# Mutating a minibinder against a DUF2577 domain

How can a helical protein hold a surface of strands and loops, where greasy side chains lie beside exposed backbone? It has to cover nonpolar groups without depriving polar ones of hydrogen bonds. Here a 65-residue minibinder faces a DUF2577 domain-containing protein from Chengkuizengella marina. All structures and binding changes are computed, not measured.

Target: MKNIDKLAQMFKERENQDYIGVTIGNVISTSPLRISYGQSVILESRHLVISKTFFNSHAEKGDKVMMMPDNKLKKWYVIDTVVSM

Starting binder: SSEEMRKQLKEIVPKLKDLLKELAEKEGEDISAEGMIEFVRENFPHFFKSLEKYFTPEEIKKLFS

Structure prediction before any mutation:
């Protein structure tokens, strides 16, 4: 395993241990809206409930978004974009 | 740190409240603080456990008030 892959795995494991019920996704397209999270999950509009705050943010490809999955993992509530702090 | 997590959760809850009020408004309903707490407890159990880890029940009521 290359050093970069080992570091990525350590961050992924730390994120899982600190899971607080909020997931960070990445906008991969906007028309239609598609958000990825993890390694292989792509969420499309049928999976998403978006807030007016997120809608009005005019998010772009590459933006990070804060989401909350419901307990059945059928819907993902997109709360807002996330800026690096 | 516990202090940083409390700060992050305090920033998330107002955004969640706004979303829940929007959803209730679509149904022609007004949602109370207790109603929002029950919705979060039932539908976002991992997030609710995080609130319980860092806040007392009284503080949680204040967050959604």
């Amino acid at each position: 395993m290359k050093n970069i892959d080992k570091l990525a795995q350590m961050f992924k494991e730390r994120e899982n241990q600190d899971y607080i019920g909020v997931t960070i996704g990445n906008v991969i397209s906007t028309s239609p809206l598609r958000i990825s999270y993890g390694q292989s999950v792509i969420l499309e509009s049928r999976h998403l409930v978006i807030s007016k705050t997120f809608f009005n943010s005019h998010a772009e490809k590459g933006d990070k978004v804060m989401m909350m999955p419901d307990n059945k993992l059928k819907k993902w509530y997109v709360i807002d974009t996330v800026v690096s702090m | 740190s516990s202090e940083e997590m409390r700060k992050q959760l305090k920033e998330i809850v107002p955004k969640l409240k706004d979303l829940l009020k929007e959803l209730a408004e679509k149904e022609g309903e007004d949602i109370s603080a207790e109603g929002m707490i029950e919705f979060v407890r039932e539908n976002f159990p991992h997030f609710f456990k995080s609130l319980e880890k860092y806040f007392t029940p009284e503080e949680i009521k204040k967050l959604f008030s």

Mutations are always in the binder. Each variant is built on and compared with the incumbent, the best design so far.

## Leu19→Phe/Leu23→Glu

Problem: In the first helix, Leu19 rests against target Ser51, Tyr77 and Ile79, and Leu23 against that same tyrosine. Is this pair likely to hurt the interaction?

Solution: Yes, it likely hurts, and the start remains the incumbent. Phe19 keeps the leucine's partners, but Glu23 finds no lasting contact. Losing nonpolar cover on target Tyr77 may be the cost.

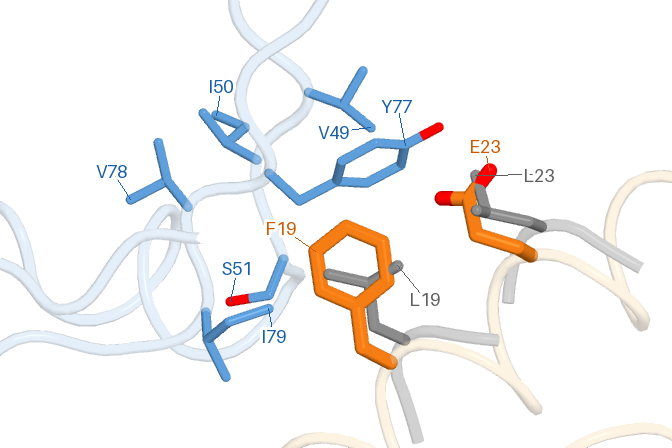
Leu19→Phe/Leu23→Glu near target Ser51, Tyr77 and Ile79, with old side chains gray, new ones orange and target residues blue. Only one of the repeated predictions is pictured each time, with dashes for its possible hydrogen bonds; the text follows the consensus of the predictions, so the two can differ.

## Glu22→Phe/Phe44→His

Problem: Glu22 lies against target Lys52 and hydrogen-bonds to its backbone. Phe44, in a loop, touches target Met68, Pro69, Asp70 and Tyr77. Is this variant predicted to bind worse?

Solution: Yes, far worse, with no reliable placement on the target. A hydrogen-bond acceptor and a nonpolar ring go together, so either loss could be responsible.

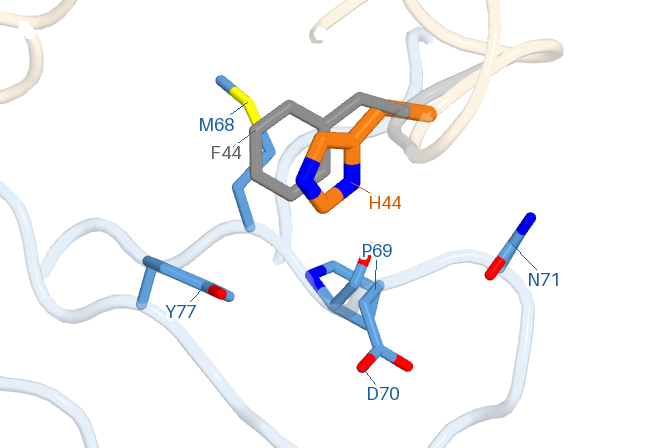
Phe44→His by target Met68, Pro69, Asp70 and Tyr77, with the variant laid onto the incumbent's pose.

## Glu22→His

Problem: Only the glutamate that meets target Lys52 changes. Would histidine tighten or loosen the predicted grip?

Solution: Loosen it greatly, leaving the binding geometry uncertain. Histidine can hydrogen-bond, but probably lacks the reach and negative charge that suit this lysine and its backbone.

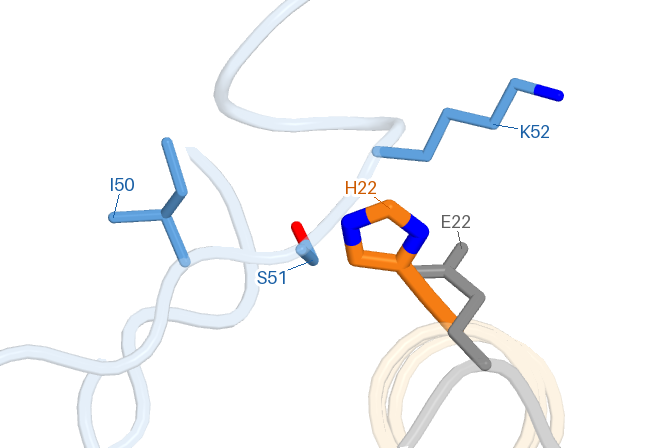
Glu22→His beside target Ile50, Ser51 and Lys52.

## Glu22→Ile

Problem: Glu22 offers target Lys52 both surface contact and a hydrogen bond. Is isoleucine likely to hurt binding?

Solution: Yes, severely in the prediction, and again no dependable complex emerges. Its side chain cannot accept a hydrogen bond, which suggests that nonpolar contact is no substitute for the carboxylate.

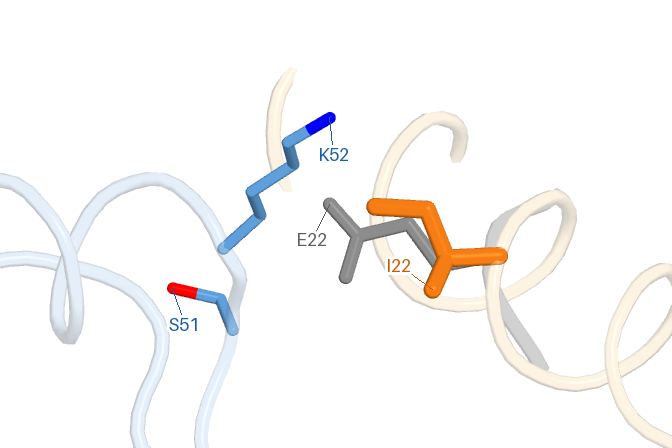
Glu22→Ile beside target Ser51 and Lys52.

## Leu19→Phe/Lys26→Glu

Problem: Leu19 touches target Ser51, Tyr77 and Ile79, while Lys26 has no regular partner. Is this variant expected to bind worse?

Solution: No, it is predicted to bind better and becomes the incumbent, carrying both mutations forward. Phe19 keeps those contacts and adds target Val49 and Ile50, plausibly filling the patch more fully. Glu26 stays unpaired, though its charge might complement target Lys52 from a distance. Neither mutation is tested alone.

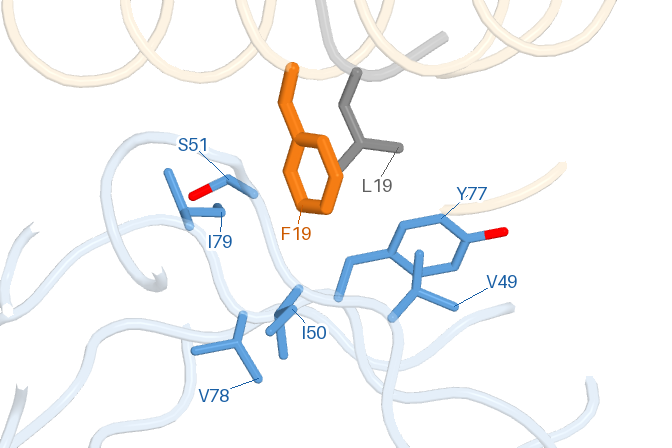
Leu19→Phe among target Val49, Ile50, Ser51, Tyr77 and Ile79.

## Phe19→Ile/Leu23→Phe

Problem: Phe19 spans the target patch from Val49 to Ile79, and Leu23 touches target Tyr77. Would moving the ring one helical turn along tighten or loosen the modelled grip?

Solution: Loosen it sharply, and no convincing arrangement is found. Both residues remain hydrophobic, so shape may matter: isoleucine could underfill one site, or phenylalanine crowd the other.

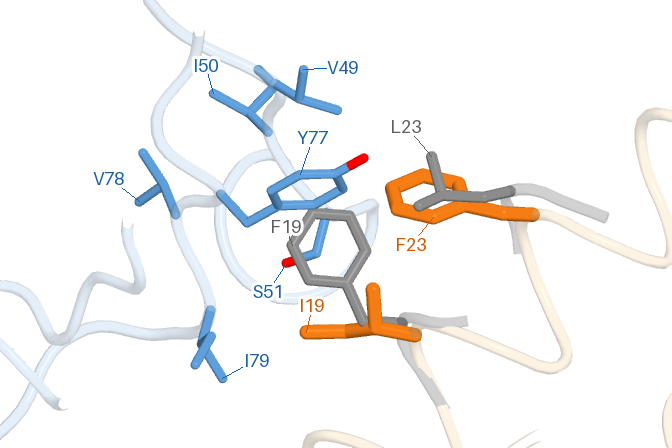
Phe19→Ile/Leu23→Phe near target Val49, Ser51, Tyr77 and Ile79.

## Phe19→His/Asp30→Glu

Problem: Phe19 covers target Val49, Ile50, Ser51, Tyr77 and Ile79, whereas the loop residue Asp30 makes no persistent contact. Is this pair likely to hurt?

Solution: Yes, it is predicted to hurt badly. His19 hydrogen-bonds to the backbone of target Ser51 but loses Ile79. Leu23 picks up target Val49, and Glu30 remains free. A smaller, polar ring probably suits this greasy patch poorly, even with a new hydrogen bond.

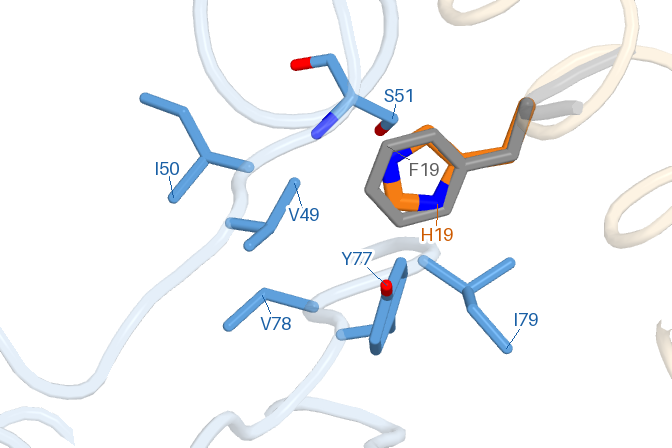
Phe19→His among target Val49, Ser51, Tyr77 and Ile79.

## Pro45→Asn

Problem: Pro45, at the start of the third helix, leans on target Asn71. Is the asparagine variant predicted to bind worse?

Solution: No, it comes out better and is the new incumbent. Asn45 keeps the contact and adds a hydrogen bond from its own backbone to target Asn71. Proline has no backbone NH, so freeing that donor probably explains the gain.

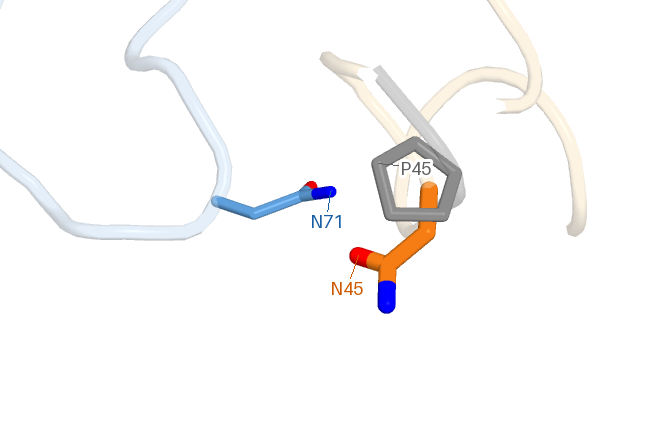
Pro45→Asn next to target Asn71.

## Met5→Phe/Phe47→Tyr

Problem: Met5 touches target Ile20, and Phe47 sits against target Val22 and Met68. Would these mutations tighten or loosen the predicted grip?

Solution: Loosen it. Phe5 retains target Ile20, but Tyr47 keeps only Met68, and Phe19 loses a contact the incumbent makes with target Val78. The added hydroxyl may fit poorly against nonpolar neighbours.

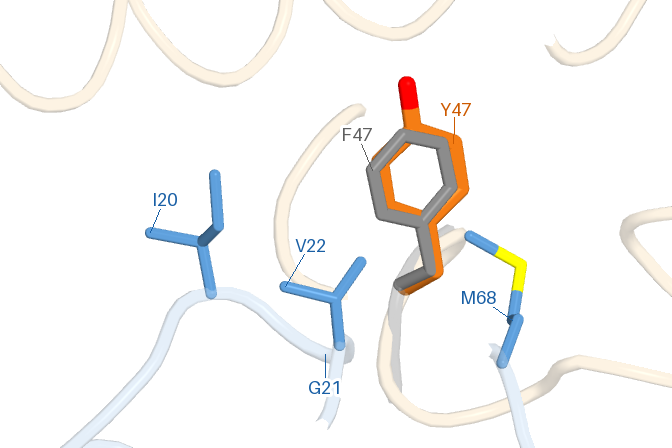
Phe47→Tyr near target Val22 and Met68.

## Lys15→Leu/His46→Arg

Problem: Lys15 lies along target Ile79 and forms a salt bridge with target Asp80. His46 now only grazes target Ile20 and Gly21. Is this pair likely to hurt?

Solution: Yes, predicted binding falls steeply. Leu15 merely brushes target Met66 and Ile79, and Arg46 just skims Gly21. Binder Ile12, Phe19 and Phe47 also lose target Met66, Val78 and Val22, respectively. The broken salt bridge is a plausible cause, although arginine may contribute.

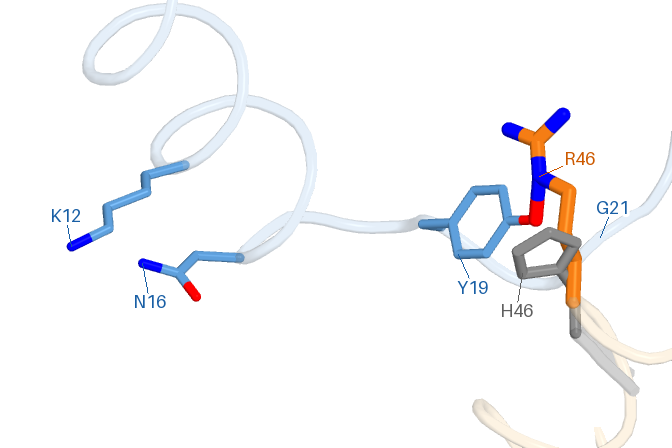
His46→Arg near target Lys12, Asn16, Tyr19 and Gly21.

## Leu23→Pro

Problem: Leu23 reaches from the first helix to target Tyr77. Is the proline variant expected to bind worse?

Solution: Yes, much worse. Pro23 has no stable target contact. Lys15 loses target Ile79, and Ser50 its hydrogen bond to the backbone of target Tyr19. Glu22 gains target Ser51 and Glu26 a salt bridge with target Lys52, without making up the loss. Proline probably both uncovers Tyr77 and distorts the helix.

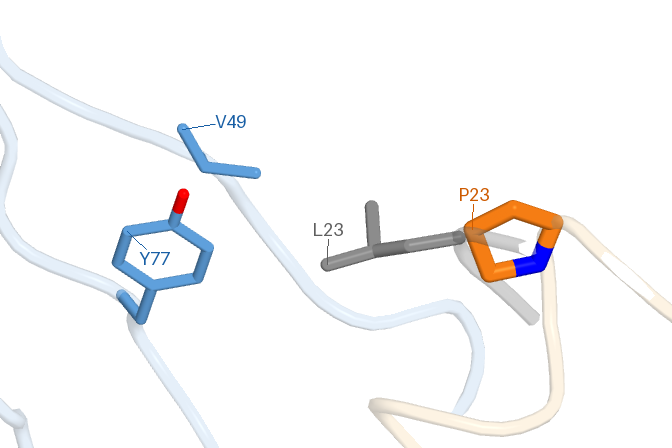
Leu23→Pro near target Val49 and Tyr77.

## Leu23→Asn/Asn43→Tyr

Problem: Leu23 touches target Tyr77, while Asn43, in the second helix, shares a backbone-to-backbone hydrogen bond with target Asn71. Would this pair tighten or loosen the computed grip?

Solution: Loosen it drastically, with no trustworthy pose. Asn23 may be too polar for its site. Tyrosine could in principle keep the backbone bond, but its bulk might disturb the local geometry.

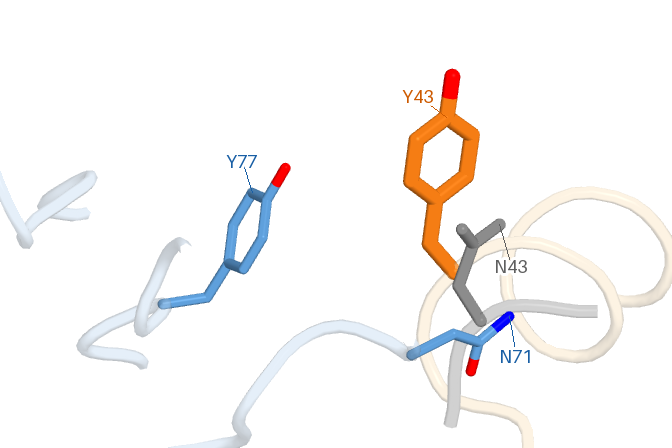
Asn43→Tyr near target Asn71 and Tyr77.

## Met5→Phe

Problem: Met5, which rests on target Ile20, now changes alone. Is that likely to hurt?

Solution: No, the interaction probably stays about the same, and the incumbent stands. Phe5 keeps target Ile20 and adds Asn16 and Tyr19, so more contact need not bring a predicted gain. This also points to Phe47→Tyr as the likelier liability in the earlier pair.

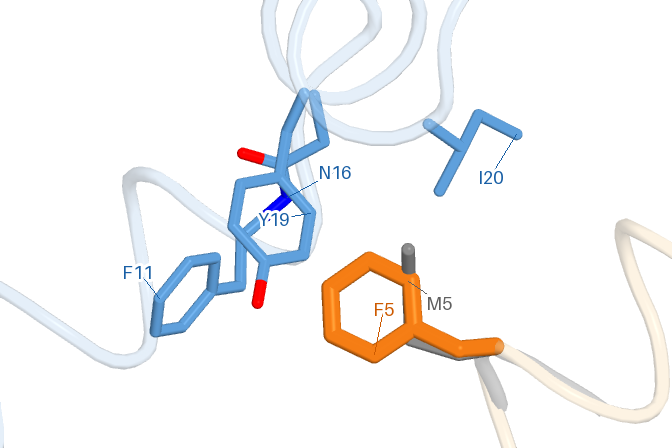
Met5→Phe by target Asn16, Tyr19 and Ile20, with the old binder laid onto the new pose.

## His46→Asn/Phe48→Tyr

Problem: His46 lightly brushes target Ile20 and Gly21, and Phe48 has no consistent target partner. Is this variant predicted to bind worse?

Solution: No, it is roughly equivalent and is not kept. Asn46 skims the same residues and target Asp18, while Tyr48 stays out of contact. Both positions seem to contribute little to the interface.

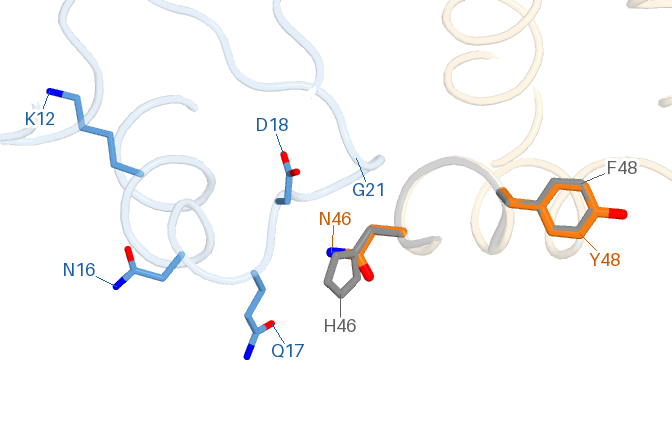
His46→Asn/Phe48→Tyr with target Asn16, Asp18 and Gly21.

## Phe19→Asn/Leu23→Phe

Problem: Phe19 covers target Val49 to Ser51 and Tyr77 to Ile79, with Leu23 also on Tyr77. Would this pair tighten or loosen the predicted grip?

Solution: Loosen it greatly, and the binder shifts. Asn19 keeps only target Ile79, hydrogen-bonding to its backbone, while Phe23 takes over target Val49, Ile50, Ser51 and Tyr77. Leu16 gains target Ile79 and Glu27 bonds to target Tyr77, but Ile12 loses target Met66 and Lys15 loses target Ile79 and Asp80. The patch seems to draw in the relocated ring at the expense of contacts earlier in the helix.

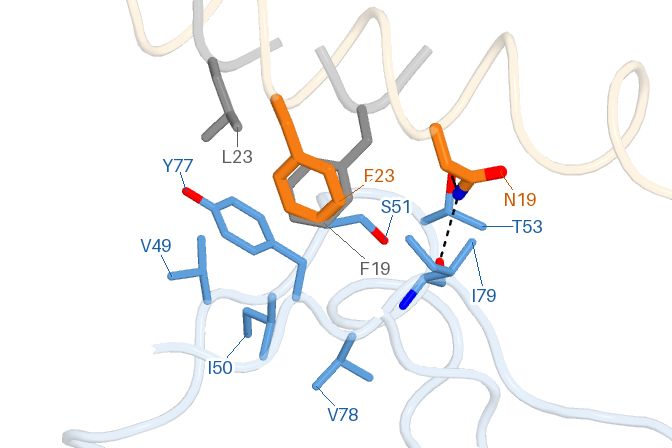
Phe19→Asn/Leu23→Phe near target Val49, Ser51, Tyr77 and Ile79.

## Leu23→Asn/Phe44→His

Problem: Leu23 and Phe44 both touch target Tyr77, and Phe44 also meets target Met68, Pro69 and Asp70. Is this pair likely to hurt?

Solution: Yes, heavily in the model, which cannot place the binder with confidence. Making both neighbours of target Tyr77 polar probably weakens nonpolar packing, though their separate effects are unknown.

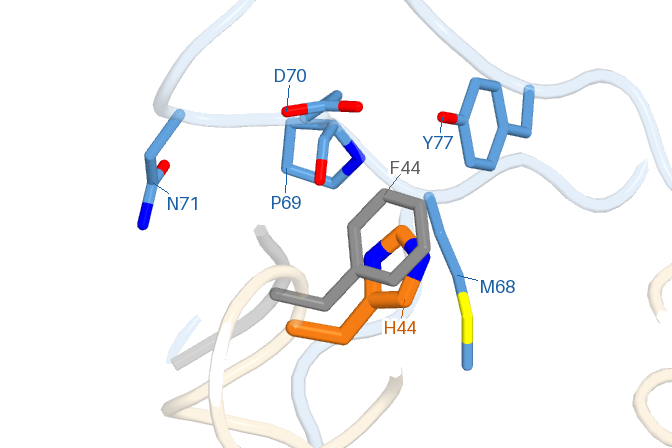
Phe44→His near target Met68, Pro69, Asp70 and Tyr77.

## What the target wants

The best design carries Leu19→Phe/Lys26→Glu/Pro45→Asn. It is predicted to bind far better than the start, with a confidently modelled interface.

Final binder: SSEEMRKQLKEIVPKLKDFLKELAEEEGEDISAEGMIEFVRENFNHFFKSLEKYFTPEEIKKLFS

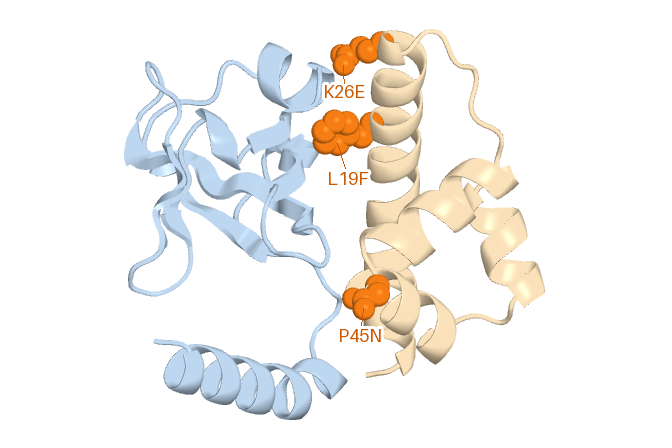
The final complex, with the target pale blue, the binder pale orange and side chains that differ from the start as orange spheres.

The predictions favor a nonpolar centre: Phe19 across the target's Val49 and Ile79 strands, Leu23 and Phe44 on target Tyr77, and Phe47 on target Val22 and Met68. Ile12 and Leu16, never varied, cover target Met66 and Met68.

Around it they favor precise polar partners: Glu22 for target Lys52, Lys15 for target Asp80, and a free backbone NH at position 45, which joins the backbones of Glu42 and Asn43 in bonding to target Asn71. Ser50 bonds to the backbone of target Tyr19 and Ile20. Positions 5, 46 and 48 tolerate some change.

They disfavor replacing Glu22, putting proline at 23 or 45, moving the ring from 19 to 23, and introducing polar groups at 19, 23, 44 or 47. The evidence is firmest for Glu22 and the prolines, since the rest comes from paired mutations.